Engineer: The target is the C-type lectin domain of the secretory phospholipase A2 receptor from Pongo abelii.

Target sequence: NSHICYQFNLLSSLSWSEAHSSCQMQGGALLSITDETEENFIREHMSSKTVEVWMGLNQLDEHAGWQWSDGTPLNYLNWSPEVNFEPFVEDHCGTFSSFIPSAWRSRDCASTLPYVCK

Starting minibinder: SRFKRFEIKARLKVKLEDLEVPGFTRVKGPGKVYFLPAGKNPNIDFAMVIPDPDDPTLATIIVLAKSEEDVKEVLKLLEEQIEILQ

Modelled complex:
């Protein structure tokens, strides 16, 4: 809804798990995007910047496949048609990129990136 | 090993919203649909189906998979719903 508060941590650089813990310590969770309206809102807040941020999207649970870390049902996706996997990486986590129209990419969860809490 | 990106051109025999891949979860996106294995799959990460902007019966199917053989498994599950073009 329009009353959701987001924290854009654009000057930080943390692994996915560190970002996840950071959001939890603040009483929130890593960003989940549930529909196109929410995605447009996030994109507008980041459109003037060239950044890639962690979202809560991850494959860390070997039995669940892709899921949001906040437990939100996975009913919406927008991975880039140009999405590629990094070689020799076991675990991938999802990112939102401010500089492409289909904004979601996957990265090694151990990579360090800025992040957004919701 | 690593997932590779495979791209397949196809004609849809059903509407995009009715497309199904048995054993995969359908997830919608802006003007496209994704199919995810029920759990973490060692051979297939996901597939996405992107309709042609000018002809809604044409689509590009992108599969992130380990091999062409894994892609063929996905395409077999779609065989009655699509016609592969090239």
């Amino acid at each position: 809804n329009s009353h959701i508060c987001y924290q854009f941590n654009l000057l930080s650089s943390l692994s996915w798990s560190e970002a996840h813990s950071s959001c939890q310590m603040q009483g929130g969770a890593l960003l989940s995007i549930t529909d196109e309206t929410e995605e447009n809102f996030i994109r507008e807040h980041m459109s003037s910047k060239t950044v890639e941020v962690w979202m809560g999207l991850n494959q860390l649970d070997e039995h669940a496949g892709w899921q949001w870390s906040d437990g939100t049902p996975l009913n919406y996706l927008n991975w880039s048609p140009e999405v590629n996997f990094e070689p020799f990486v076991e675990d991938h986590c999802g990112t939102f990129s401010s500089f492409i129209p289909s904004a979601w990419r996957s990265r090694d969860c151990a990579s360090t990136l800025p992040y957004v809490c919701k | 090993s690593r997932f590779k990106r495979f791209e397949i051109k196809a004609r849809l025999k059903v509407k995009l919203e009715d497309l199904e891949v048995p054993g995969f979860t359908r997830v919608k996106g802006p003007g496209k649909v994704y199919f995810l294995p029920a759990g973490k799959n060692p051979n297939i990460d996901f597939a996405m189906v992107i309709p042609d902007p000018d002809d809604p019966t044409l689509a590009t199917i992108i599969v992130l998979a380990k091999s062409e053989e894994d892609v063929k498994e996905v395409l077999k599950l779609l065989e009655e719903q699509i016609e592969i073009l090239q």

Analyst: All structures and binding outcomes here are computed, and would need experiments to confirm them.

Engineer: The first trial makes G39T and L64V. Binder G39 grazes target H63, A64 and G65, while binder L64 rests against target F85. True or false: binding changes very little.

Analyst: True, as predicted, so the start remains the working design. T39 meets target H63, and V64 touches target V83 and F85, with no evident benefit.

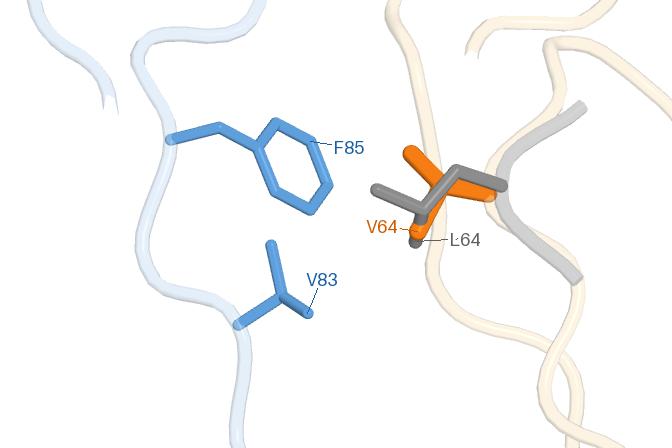
L64V beside target V83 and F85, with the old side chain gray, the new one orange and target residues blue. The close-ups each come from a single predicted structure, whose polar contacts are dashed; the text follows the consensus of the predictions, so the two can differ.

Engineer: Binder R5 hydrogen-bonds to target P81's backbone. Binder Y34 lies against target L77, N78 and W79, bonding to W79's backbone. How is binding affected by R5Y with Y34T?

Analyst: Very negatively, in the prediction. No reliable pose emerges. Losing both backbone bonds may matter, but neither substitution can be blamed alone.

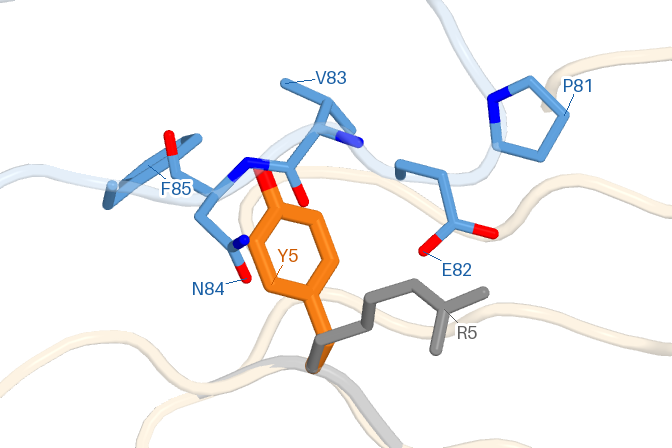
R5Y overlaid on the earlier pose, with target P81 through F85.

Engineer: Binder K32 hydrogen-bonds to target N78 and S102, and binder I62 touches target P81. Is K32H with I62L stronger or weaker than the working design?

Analyst: Predicted to be far weaker. Its placement is uncertain, so contacts cannot separate the two effects.

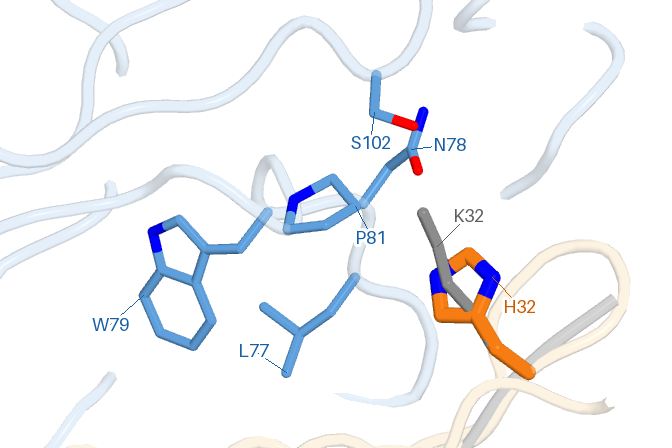
K32H overlaid on the earlier pose, near target N78, W79 and S102.

Engineer: Is K32D alone, replacing that partner of target N78 and S102, an upgrade?

Analyst: No, a large predicted downgrade, again without a dependable pose. Short, negative aspartate probably cannot replace lysine's reach or hydrogen-bond donation.

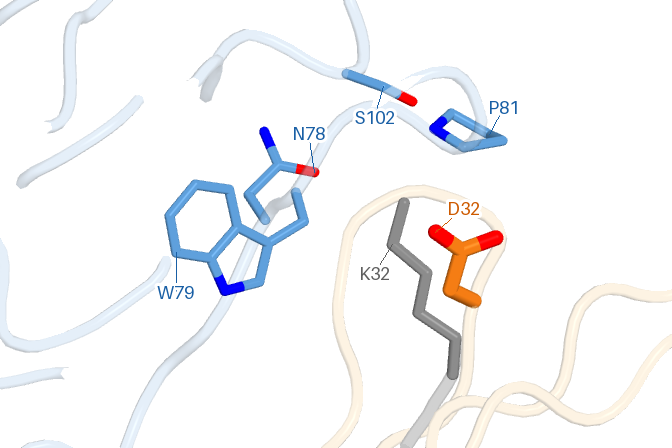
K32D with target N78, W79, P81 and S102.

Engineer: Binder loop residue P30 nestles against target E36, Y76 and N78, and binder Y34 covers target L77 through W79. P30I with Y34M: good idea or bad?

Analyst: Bad idea; predicted binding drops sharply, and the pose is unresolved. Lost loop rigidity or the missing aromatic ring could be responsible.

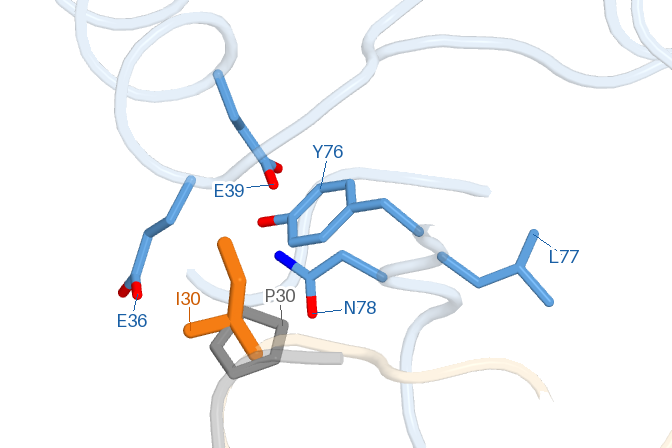
P30I overlaid on the earlier pose, near target E36, Y76 and N78.

Engineer: Judge Y34H alone, at that same strand position over target L77 through W79. Does binding drop?

Analyst: No, it is predicted to climb substantially, and this becomes the working design. H34 keeps target L77 and W79, without the N78 contact or backbone bond. Binder R2, K32 and M48 lose target P87, S102 and P81, respectively. These losses don't explain the gain, though a smaller polar ring may fit better.

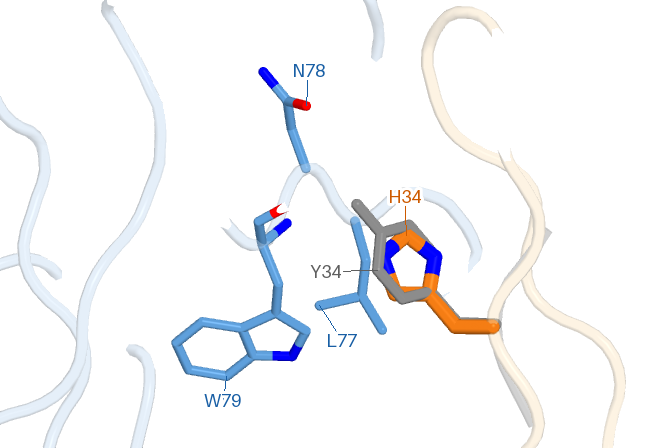
Y34H with target L77, N78 and W79.

Engineer: Binder K32 now bonds to target N78 and W79's backbone. True or false: K32N changes binding very little.

Analyst: False; computed binding deteriorates. N32 only brushes target L77, and binder P30 loses target E36. Asparagine can donate hydrogen bonds, so lysine's length or charge seems to matter.

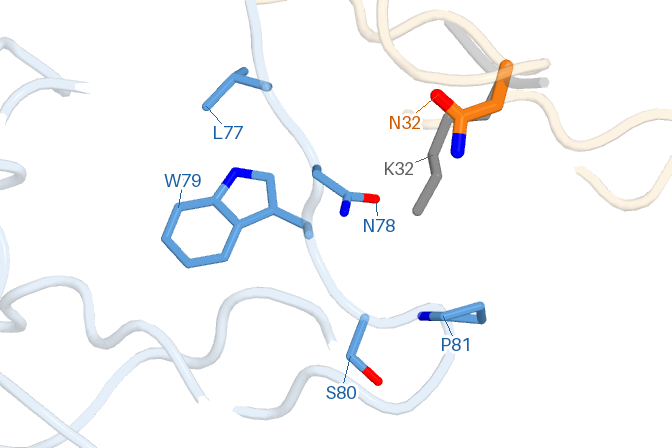
K32N with target L77 through P81.

Engineer: Binder S1 skims target P87 and F88. Binder D45, on a strand, hydrogen-bonds to target Q59 and W66 and touches F85. How do S1M and D45A affect binding?

Analyst: Negatively, by a wide predicted margin. M1 has no lasting contact and A45 hardly reaches target W66, although binder R2 picks up target F88 and V89. The lost hydrogen bonds are the likelier cause, though the pairing leaves that open.

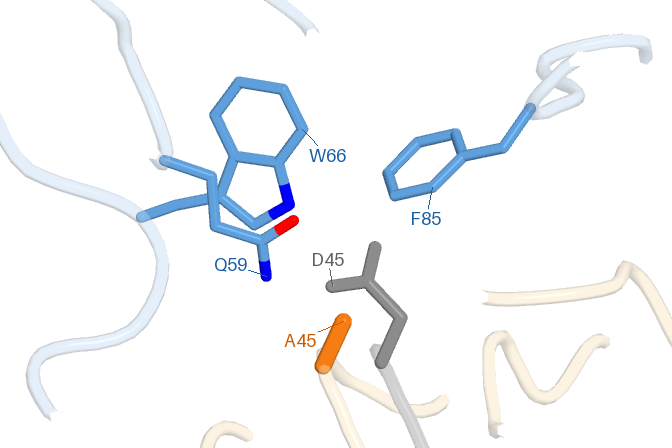
D45A with target Q59, W66 and F85.

Engineer: In the binder's loops, F3 leans on target F85, and K40 now just grazes target H63 and A64. Is F3M with K40M stronger or weaker?

Analyst: Neither; it is predicted about on par and isn't kept. M3 retains target F85 and M40 meets target H63. Methionine apparently supplies similar nonpolar surface to phenylalanine.

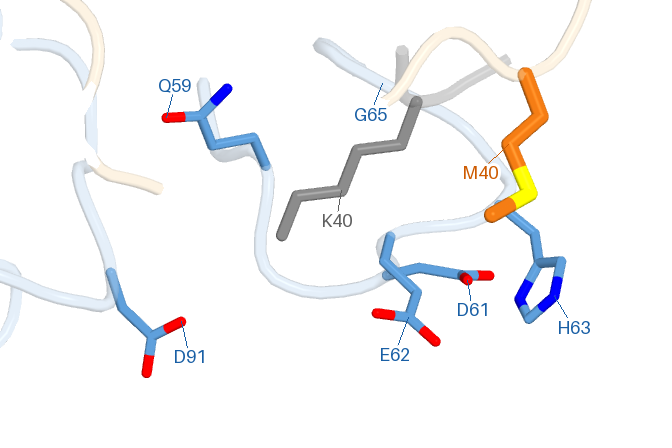
K40M near target Q59, E62, H63 and D91.

Engineer: Binder loop residue R2 has no stable target partner. Is R2Y an upgrade?

Analyst: No, more of a predicted sidegrade, so the working design stands. Y2 lies against target P87 and binder K32 regains its bond to target S102, suggesting these contacts add little.

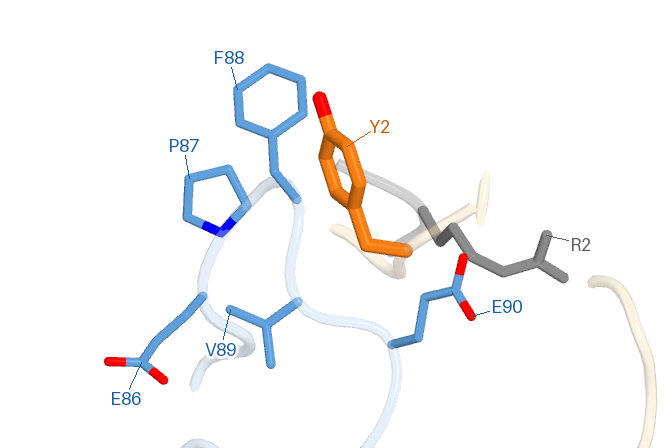
R2Y with target E86 through E90.

Engineer: Binder G39, also in a loop, now makes no consistent target contact. G39P: good idea or bad?

Analyst: Bad idea; modelled binding falls steeply. P39 finds no partner either, but the pose shifts. Binder S1 and R2 gain target H63 and E62, while binder F3 loses target F85 and binder R5 loses target P81 and N84. Proline may forbid a backbone shape that glycine, and apparently threonine earlier, allows.

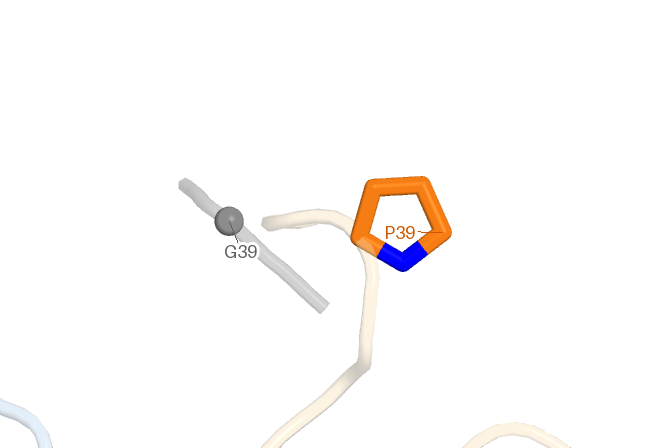
G39P, with the old binder overlaid on the new pose.

Engineer: Binder I62 sits on a strand against target P81. Judge I62W: does binding drop?

Analyst: Yes, it is predicted to drop. W62 keeps target P81, binder M48 regains it, and binder R2 reaches target F88. However, binder F3 and D45 both lose target F85, so the bulky ring may disturb neighboring packing.

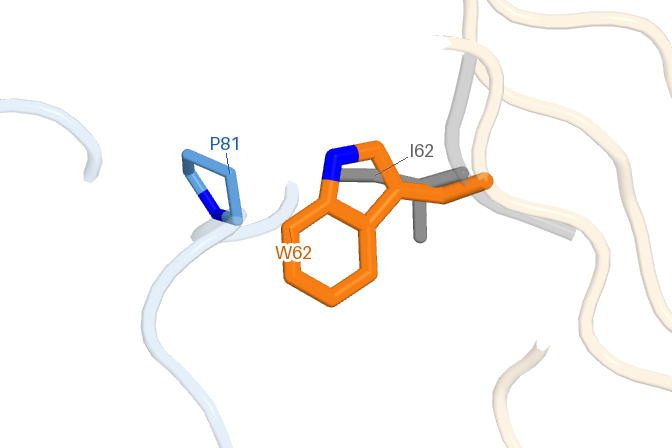
I62W with target P81.

Engineer: Binder R5 bonds to target P81's backbone and touches N84, while binder H34 contacts target L77 and W79. True or false: R5K with H34Y changes little.

Analyst: False; predicted binding deteriorates greatly. K5 keeps its bond but loses target N84. Y34 bonds to target W79's backbone, yet binder K32 and M48 lose that residue, and binder D45 loses target F85. This fits histidine's earlier advantage, though R5K may contribute.

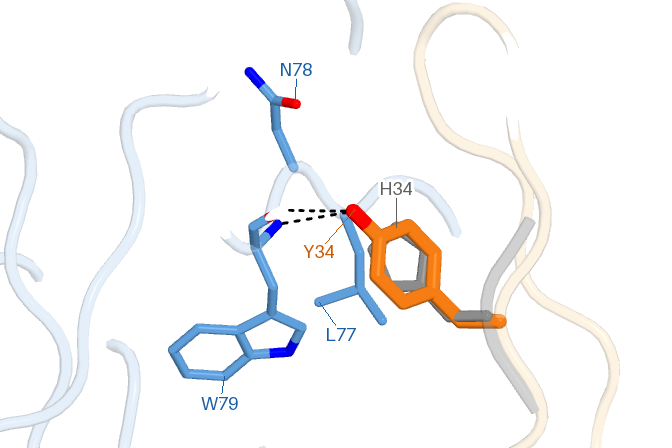
H34Y with target L77, N78 and W79.

Engineer: Binder P30 touches target E36, Y76 and N78, and binder strand residue F46 touches target W66, W79 and V83. How is binding affected by P30A with F46A?

Analyst: Negatively, as modelled. A30 keeps only target N78, and A46 has no steady partner. Binder L64 gains target V83, but binder R5 and I62 lose target N84 and P81. Reduced packing at either site could explain it.

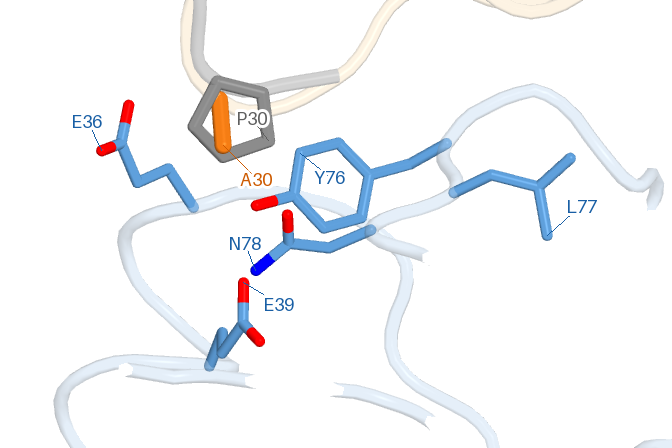
P30A near target E36, Y76 and N78.

Engineer: F46I alone replaces that ring against target W66, W79 and V83. Stronger or weaker?

Analyst: Neither; expected binding is about level, and F46 stays. I46 contacts only target W79, so hydrophobic contact with that tryptophan may suffice.

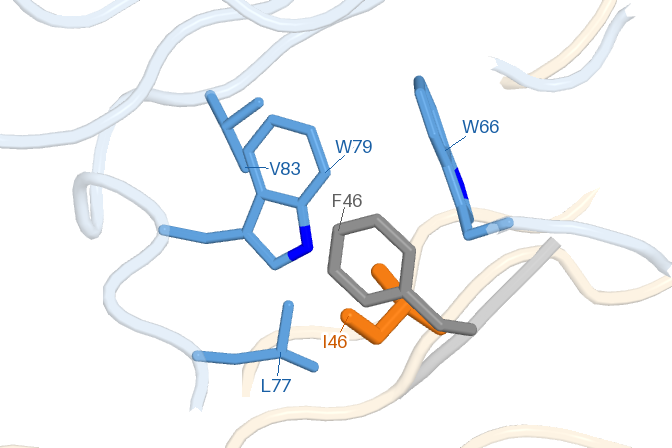
F46I with target W66, L77, W79 and V83.

Engineer: Binder D45 bonds to target Q59 and W66 and touches F85. On the same strand, binder I50 meets target P81. Is D45N with I50V an upgrade?

Analyst: Yes, a predicted upgrade, and both join the working design. N45 and V50 keep the same partners, so contacts don't explain it. A neutral amide may be easier to bury, or valine may fit better; neither is isolated.

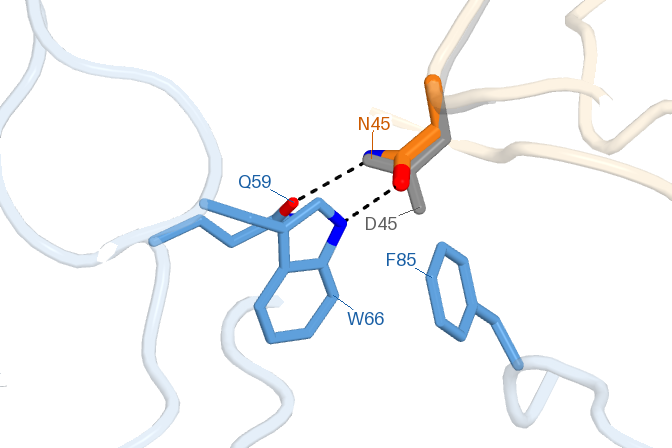
D45N with target Q59, W66 and F85.

Engineer: Which design is best overall?

Analyst: The one carrying Y34H, D45N and I50V, with a confidently modelled interface and far better predicted binding than the start.

Final sequence: SRFKRFEIKARLKVKLEDLEVPGFTRVKGPGKVHFLPAGKNPNINFAMVVPDPDDPTLATIIVLAKSEEDVKEVLKLLEEQIEILQ

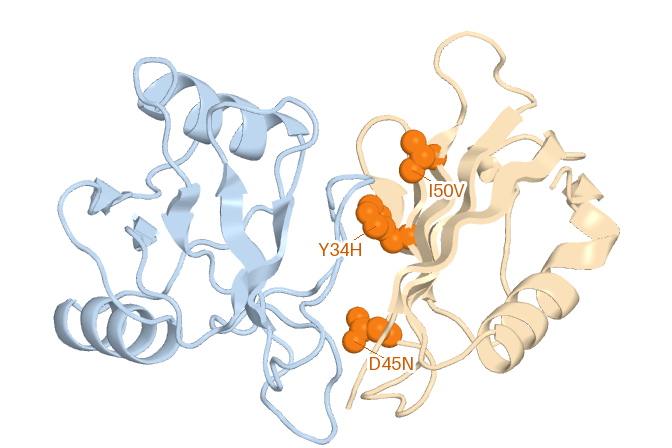
The final complex, with the target pale blue, the binder pale orange and side chains changed from the start as orange spheres.

Engineer: What does this target want from a binder?

Analyst: The predictions favor strands covering target L77 through F85. Binder K28 pairs backbones with target L77, which binder V27 and L36 also touch, though all three are untested. The clearest preferences on the binder are histidine at 34, against target L77 and W79 and bonding to W79's backbone in the final design, and a long, positive donor at 32.

Paired substitutions suggest keeping binder R5 and P30, plus a hydrogen-bonding side chain at 45 for target Q59 and W66, best as asparagine alongside V50. Hydrophobic binder residues at 46 and 48 cover target W79, those at 50 and 62 cover P81, and those at 3 and 64 cover F85.

The predictions disfavor shortening binder K32, proline at 39 and tryptophan at 62, while extra loop contacts with target H63 or P87 bring little.